Replacements in a nanobody against a gamma-glutamylcyclotransferase AIG2-like protein

The target was a gamma-glutamylcyclotransferase AIG2-like domain-containing protein from Bacillaceae.

Target sequence: MKFKSKKCYLVYGIAANHLNAKEANYALNSWIKNQRLGKIIYHEHFASKPLGGIAIFEVTSQQQLDELITEPNKEDSFLYGWDLNYHPLIHSTNTERFIYQVQYTLSSYRGLKMEYVLED

Starting nanobody, numbered sequentially along the chain: QVQLVESGGGLVQAGGSLRLSCAASGSISSINLMGWYRQAPGKQRELVATISSDGDIYYADSVKGRFTISRDNAKNTVYLQMNSLKPEDTAVYYCRHVDFSPGYYPAYWGQGTQVTVSS

Here is the predicted structure of the unmutated complex.
Amino acid sequence: MKFKSKKCYLVYGIAANHLNAKEANYALNSWIKNQRLGKIIYHEHFASKPLGGIAIFEVTSQQQLDELITEPNKEDSFLYGWDLNYHPLIHSTNTERFIYQVQYTLSSYRGLKMEYVLED
Amino acid sequence: QVQLVESGGGLVQAGGSLRLSCAASGSISSINLMGWYRQAPGKQRELVATISSDGDIYYADSVKGRFTISRDNAKNTVYLQMNSLKPEDTAVYYCRHVDFSPGYYPAYWGQGTQVTVSS
């Protein structure tokens, strides 16, 4: 069933412990290309350990959301063994508010404080 | 397409040693990861050891100091030397090959080889 409006999900991932940086980056880059997960709109790799990254998907159907959540559990997934957390986002079409949501969500994982910086 | 052929399993007494081999053939990417998982009856499959195509190695805590993984890139073969075996090492050992290239199937599994360690 298609959703009445687009939904966005932030996926926060910690790479499986046995992967080196090249392998973890490649796994995430390959995983986000799977169109059954929805439309990838942003991703970034962590610059420090623990290895991992984030990905933000637009999803338009329950089928896409179900695949986004279940695919990493498959033994043939690029993200097999990763520790993933999923966070719904709102206001995905407003760039400043969207970035704020991402920064706010990420602060809970790394002890980062939210910073709101206005450029003049 | 990747095919995996495992060998080296068997029955051994506690304190003994076994050497597992897994030969990979077919379309193998230059960036890959090979390794071993094991599954005891009634348990989930668990990671044992991995070795990257560039030589980086990982061991599960339960096998560190007792097991040694190595690879021969020319033969696309990975080896697991298992020393000081314990009854709790009894399991089916599976070889796994992961390709990190677009368009490749991401992971292949061997059929498994039984390792049984008697007390």

All structures and binding effects here were computed, and none was measured.

The first variant changed the binder's Asp54 to His in CDR2 and Tyr105 to Asp in CDR3. Asp54 had grazed the target's Asn20 and Lys22, while Tyr105 had rested against the target's Asp76 and hydrogen-bonded to it. The predicted effect on affinity was strongly detrimental, and the starting design was kept. No reliable binding pose emerged. Putting a carboxylate beside Asp76 may have caused repulsion, although His54 could also have contributed.

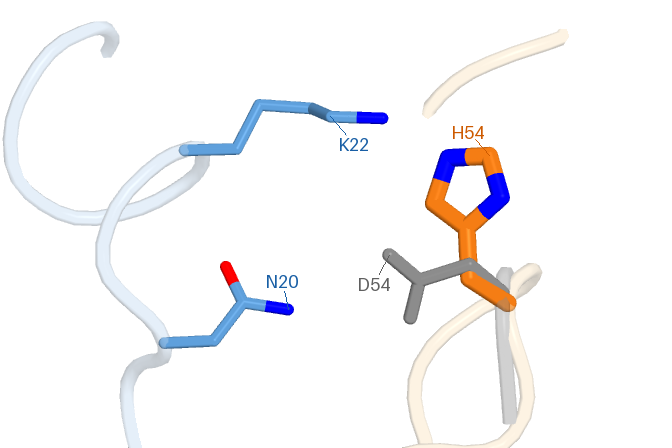
Asp54 to His, laid onto the earlier design's pose near Asn20 and Lys22, with the old side chain gray, the new one orange and target residues blue. Only one of the repeated predictions is pictured each time, with dashes for its possible hydrogen bonds; the description keeps to bonds found in a majority of the models.

Leu33 to Arg in CDR1 was paired with Gly103 to Asp in CDR3. Leu33 had only brushed the target's His18, Leu19 and Glu23, and Gly103 had no lasting contact. The pair yielded a binder predicted to grip more firmly than the starting design, and it became the best design so far. Arg33 lay against Glu23 and formed a salt bridge with it, while Asp103 stayed out of contact. The binder's Asp56 lost its hydrogen bond to the target's Asn20 and sat close to the like charge of Glu23. The salt bridge was the likelier source of the gain, though neither replacement was tested alone.

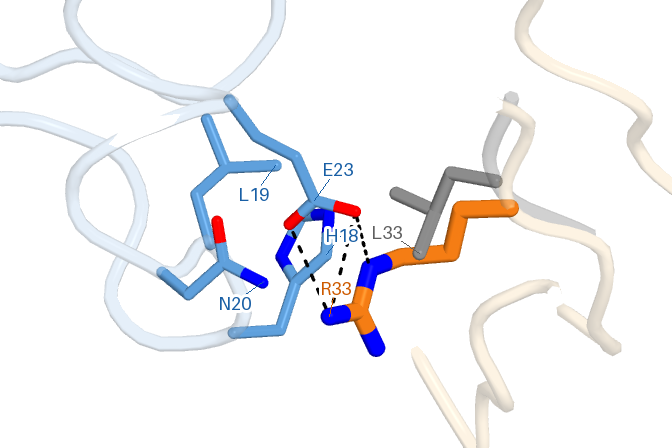
Leu33 to Arg, with the target's His18, Leu19, Asn20 and Glu23.

Next came Asp99 to Asn, at a CDR3 position with no steady target contact. The target was predicted to find this variant a tighter partner, so it became the best design so far. Asn99 only grazed the target's Phe78, but other contacts appeared: the binder's Ile31 packed against the target's Lys22, its Phe100 against Leu19, and its Arg33 hydrogen-bonded to the backbone of His18. Removing a negative charge may have helped the loop settle against this partly acidic surface.

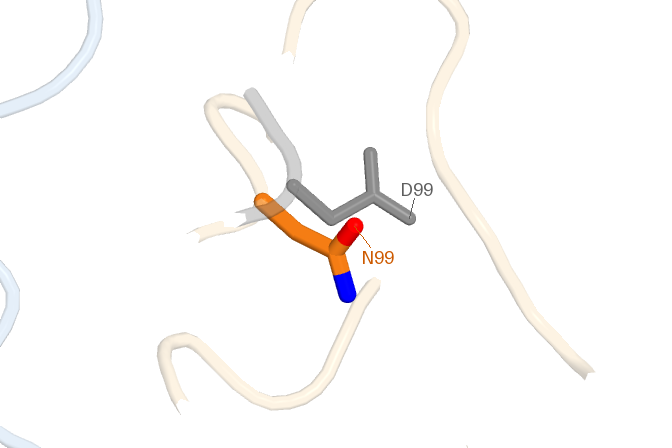
Asp99 to Asn, with no target residue close enough to be drawn.

Ser101 to Ala altered a CDR3 residue that had lightly touched the target's Ser30 and Phe78. The binder was predicted to bind about the same, and Ser101 stayed. Ala101 made a backbone hydrogen bond to the target's Tyr26, while the binder's Pro102 lost its packing against the target's Ser30. The serine hydroxyl seemed dispensable.

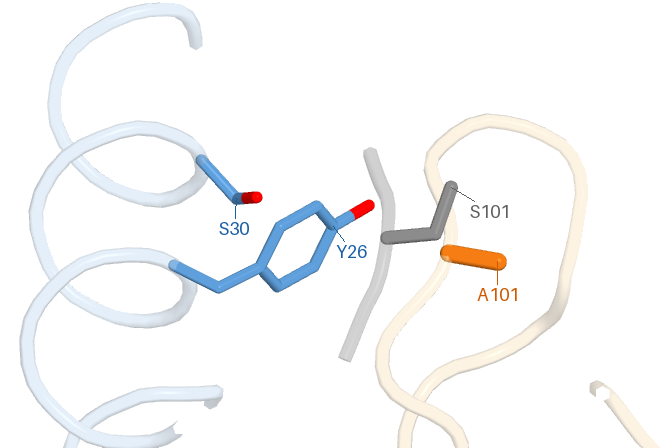
Ser101 to Ala, with the target's Tyr26 and Ser30.

Arg96 to Phe replaced a CDR3 side chain that had hydrogen-bonded to the backbone of the target's Glu75 and packed against Tyr80. The computed effect on affinity was detrimental, and the replacement was dropped. Phe96 made no steady target contact. Both interactions were gone, but the cost may have come more from fitting a bulky, rigid ring at the base of the loop.

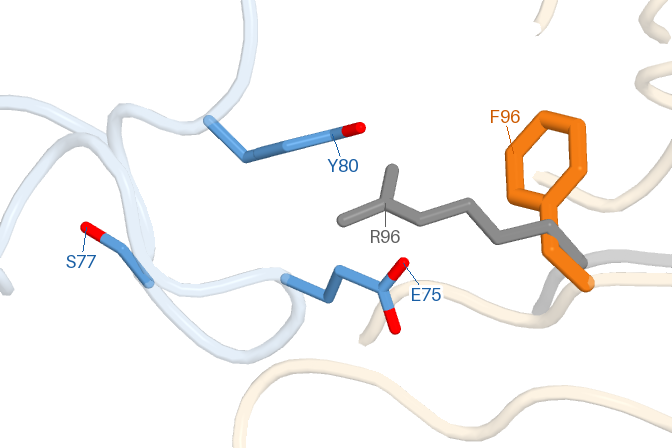
Arg96 to Phe, with the target's Glu75, Ser77 and Tyr80.

Arg96 to Phe was then combined with Tyr105 to His, altering the binder's contacts with the target's Glu75 and Tyr80 and with Asp76, respectively. This variant was expected to grip less firmly than the best design so far and was set aside. Phe96 again lacked contacts, and His105 packed against Asp76 without the tyrosine's hydrogen bond. Since Phe96 alone had been unfavorable, the histidine's share was unclear.

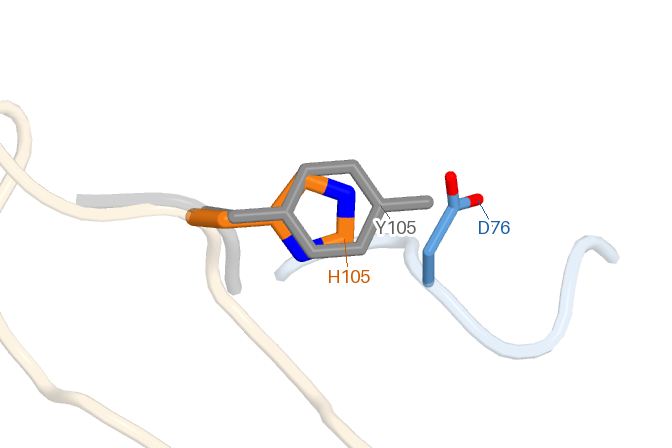
Tyr105 to His, with the target's Asp76.

Another variant carried Arg33 to Lys and Asp54 to Arg. Arg33 had packed against the target's His18 and Glu23, bonding to the backbone of the former and forming a salt bridge with the latter; Asp54 had grazed Lys22. The target was predicted to find this a much looser partner, and neither replacement was kept. The variant could not be placed reliably on the target. Lysine preserves the charge but lacks arginine's broad hydrogen-bonding group, and Arg54 may have been repelled by Lys22.

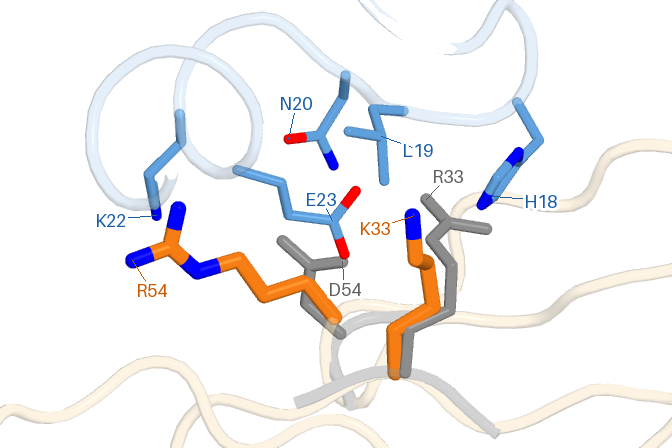
Arg33 to Lys and Asp54 to Arg, laid onto the earlier design's pose near the target's His18, Leu19, Asn20, Lys22 and Glu23.

Tyr58 to Ile in CDR2 came with Ser101 to Arg. Tyr58 had hydrogen-bonded to the target's Asn17 and packed against Asn17 and His18, whereas Ser101 had made only glancing contacts. Together they were predicted to make the binder bind far worse, and both were discarded. No dependable pose was found. Losing the flat ring against the target's loop, or crowding CDR3 with a long charged side chain, could each have been responsible.

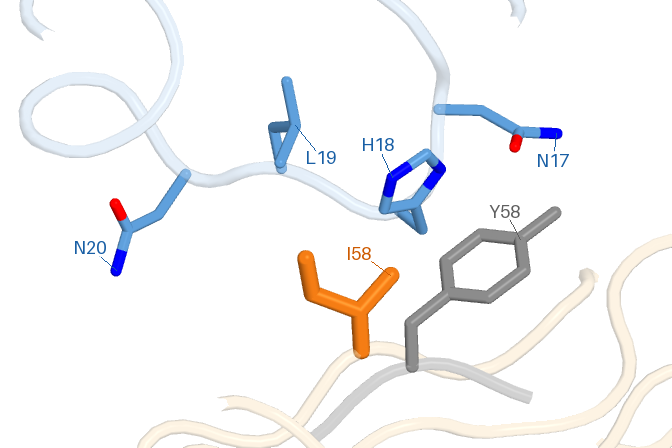
Tyr58 to Ile, with the target's Asn17, His18, Leu19 and Asn20.

Ile31 to Val in CDR1 was tried with Ser53 to Asp in CDR2. Ile31 had packed against the target's Lys22 and Tyr26, and Ser53 had no steady contact. Essentially no effect on affinity was expected, so the best design so far stood. Val31 kept the same packing and Asp53 made no lasting contact, which probably explained the similar result.

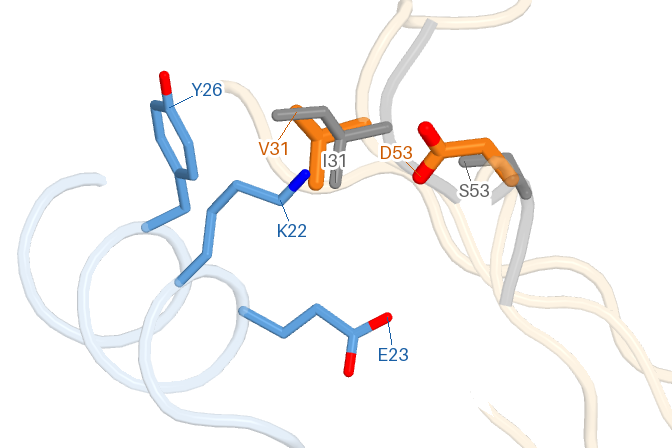
Ile31 to Val and Ser53 to Asp, with the target's Lys22, Glu23 and Tyr26.

Arg33 to Trp was paired with Phe100 to Arg. Arg33 had engaged the target's His18 and Glu23, and Phe100, in CDR3, had packed against Leu19, Glu23, Tyr26 and Ala27. The resulting binder was predicted to grip far less firmly and was not carried forward. It had no convincing pose. The pair removed both a salt bridge and a well-packed hydrophobic ring, and either loss might have sufficed.

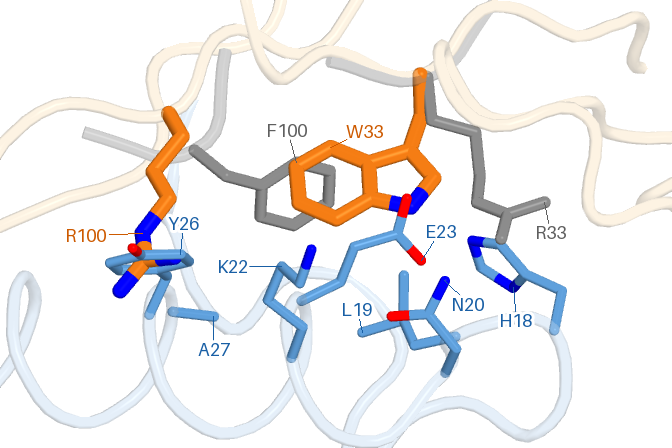
Phe100 to Arg and Arg33 to Trp, laid onto the earlier design's pose near the target's His18, Leu19, Glu23, Tyr26 and Ala27.

Arg96 to Ile revisited the residue that had reached the target's Glu75 backbone and Tyr80. The target was predicted to find this an essentially unchanged partner, and Arg96 was retained. Ile96 made no steady contact, and the binder's Tyr58 lost its packing against the target's Asn17. Because isoleucine gave up the same interactions as phenylalanine without the penalty, the arginine's contacts appeared nonessential, and side-chain shape may have mattered more.

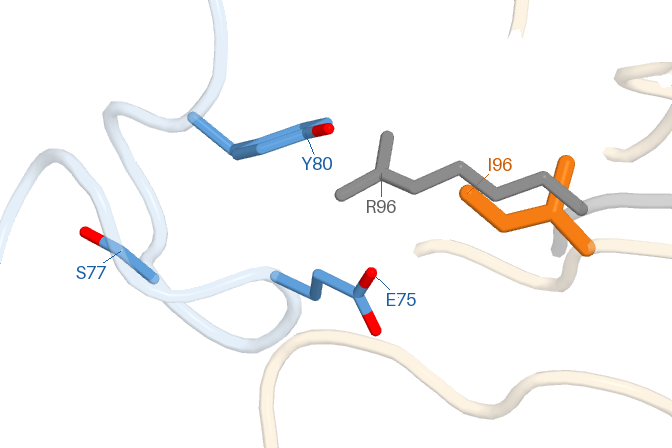
Arg96 to Ile, with the target's Glu75, Ser77 and Tyr80.

Asp56 to Asn and Tyr58 to Gln were made together in CDR2. Asp56 had hydrogen-bonded to the target's Asn20 in the current model while lying near Glu23, and Tyr58 had contacted Asn17 and His18. The pair was computed to make the binder bind much worse and was dropped. Asn56 only brushed His18 and Asn20; Gln58 packed against His18 and bonded to its backbone but lost Asn17. The binder's framework Tyr37 and Trp109 also came away from the target's Tyr80. Any relief of charge repulsion was apparently outweighed, perhaps by loss of the ring.

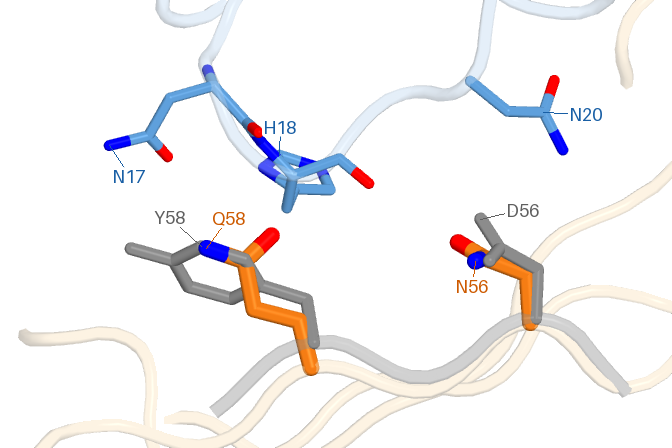
Tyr58 to Gln and Asp56 to Asn, with the target's Asn17, His18 and Asn20.

Ser52 to Arg enlarged a CDR2 residue that had lightly touched the target's Asn20 and Glu23. The predicted effect on affinity was severely detrimental, and the replacement was not kept. No reliable pose was obtained. Although its charge suited Glu23, arginine was probably too long for a site already shared with the binder's Arg33.

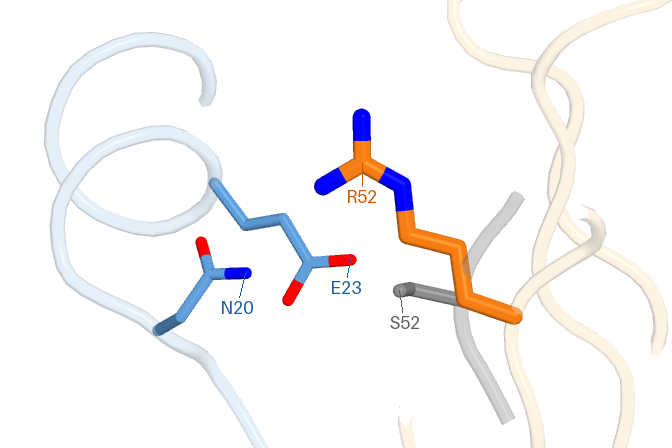
Ser52 to Arg, with the target's Asn20 and Glu23.

Arg33 to Met was combined with Ser101 to Val. Arg33 had held the target's His18 and Glu23, and Ser101 had skimmed Ser30 and Phe78. This yielded a binder modelled to grip less firmly than the best design so far, which remained in place. Met33 packed against His18 and Leu19 without the salt bridge or backbone bond, while Val101 touched what serine had. The binder's Thr50, Ser52 and Asp54 gained contacts with the target's His18, Glu23 and Asn20, respectively, but its Trp109 lost a bond to the Glu75 backbone. Losing arginine's polar interactions seemed the likeliest cause.

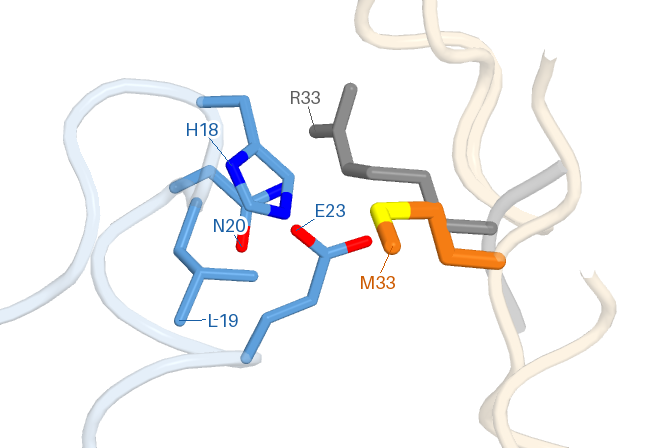
Arg33 to Met, with the target's His18, Leu19, Asn20 and Glu23.

Asn32 to Leu changed a CDR1 residue that had made only faint contact with the target's Glu23. The target was predicted to find this a far looser partner, and Asn32 stayed. Leu32 packed against the target's Tyr26 and the binder's Thr50 against His18, while its Pro102 left the target's Ser30. These contacts did not explain so large a loss; asparagine may have supported the loop's shape.

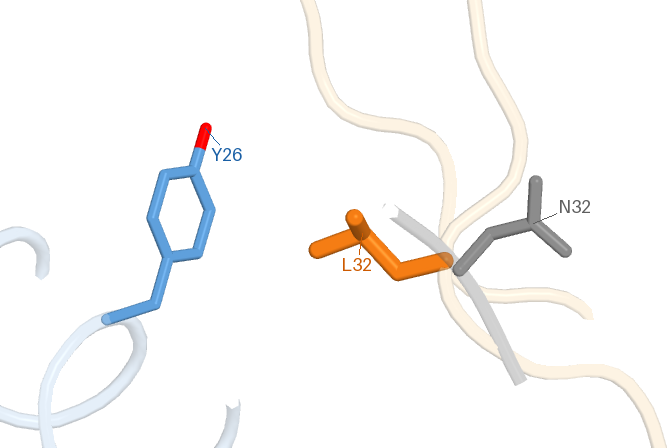
Asn32 to Leu, with the target's Tyr26.

Ala107 to Phe enlarged a CDR3 residue that had rested against the target's Asp76. The binder was expected to bind about as before, and the replacement was not adopted. Phe107 covered Asp76, Ser77 and Phe78, and the binder's Ser101 and Pro102 gained contacts with the target's Tyr26. However, its Ile31 left the target's Lys22 and Tyr26, and its Arg96 left Tyr80, so gains and losses probably cancelled.

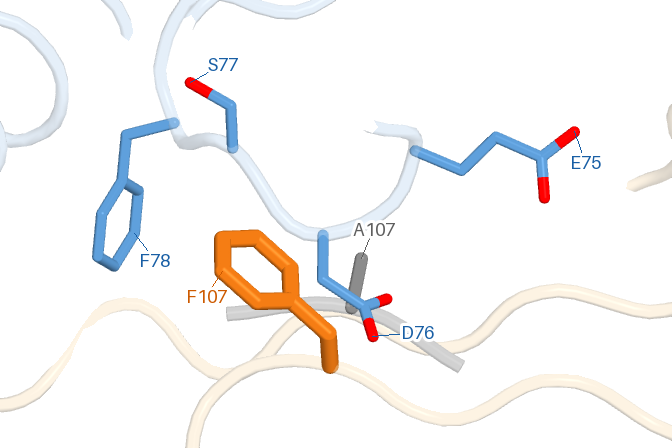
Ala107 to Phe, with the target's Glu75, Asp76, Ser77 and Phe78.

Ile31 to Asp was paired with Ser52 to Asn. Ile31 had packed against the target's Lys22 and Tyr26, and Ser52 had grazed Asn20 and Glu23. The predicted effect on affinity was beneficial, and this became the best design so far. Asp31 formed a salt bridge with Lys22, despite lying near Glu23, and Asn52 hydrogen-bonded to Glu23. The binder's Thr50 gained packing against the target's His18, and its Ser101 a backbone bond to Tyr26. Its Arg33 kept the salt bridge but lost the His18 backbone bond and some packing, and its Phe100 left the target's Ala27. A better polar match to the target's helix plausibly explained the gain, though the two replacements were not separated.

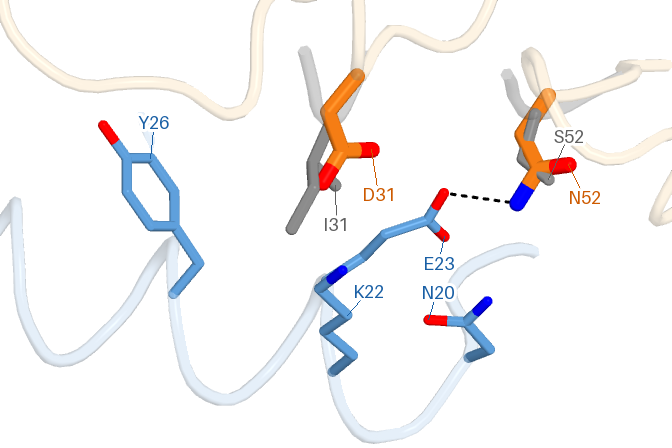
Ile31 to Asp and Ser52 to Asn, with the target's Asn20, Lys22, Glu23 and Tyr26.

Tyr58 to Phe removed the hydroxyl from a residue that had hydrogen-bonded to the target's Asn17 and packed against Asn17 and His18. The variant was predicted to grip about as firmly as the best design so far, and Tyr58 was kept. Phe58 preserved the packing without the hydrogen bond, suggesting that the ring mattered more than the hydroxyl.

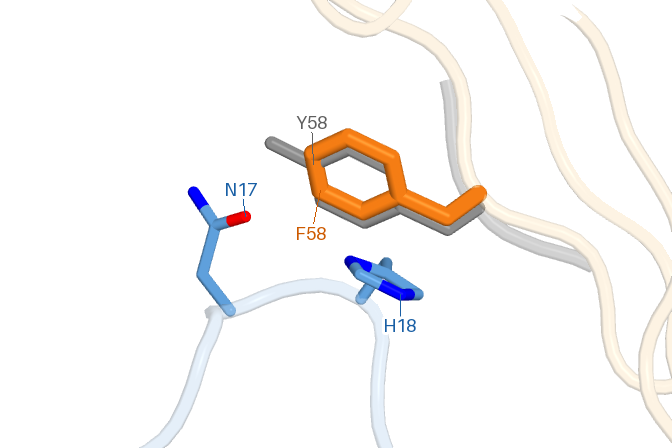
Tyr58 to Phe, with the target's Asn17 and His18.

The overall best design carried Ile31 to Asp, Leu33 to Arg, Ser52 to Asn, Asp99 to Asn and Gly103 to Asp. It was predicted to bind far better than the starting nanobody, with moderate confidence in the modelled interface.

Final sequence: QVQLVESGGGLVQAGGSLRLSCAASGSISSDNRMGWYRQAPGKQRELVATINSDGDIYYADSVKGRFTISRDNAKNTVYLQMNSLKPEDTAVYYCRHVNFSPDYYPAYWGQGTQVTVSS

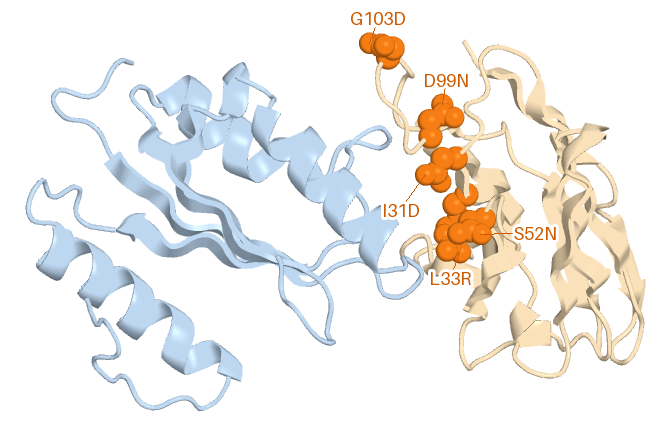
The final complex, with the target pale blue, the binder pale orange and the side chains that differ from the start as orange spheres.

The predictions favored a binder that matched the charges on the target's helix, with Arg33 and Asn52 meeting Glu23 and Asp31 meeting Lys22, although each arrived alongside another replacement. They also favored neutral Asn over Asp at binder position 99. Aromatic rings appeared to suit binder position 58, against the target's Asn17 and His18, and position 100, against Leu19, Glu23 and Tyr26. The target's Glu75 to Tyr80 loop was held by the binder's Tyr105, Pro106 and Arg96 and by framework Tyr37, Arg45 and Trp109; of these, only positions 96 and 105 were varied, and Ile could stand in for Arg96.

The predictions argued against Arg at binder position 52, Leu at 32 and Phe at 96. With less certainty, because the replacements came in pairs, they also disfavored giving up Arg33, removing the rings at 58 or 100, putting His or Arg at 54, and placing an acid at 105 beside the target's Asp76. Extra hydrophobic contact alone, as at positions 32 and 107, brought no predicted gain.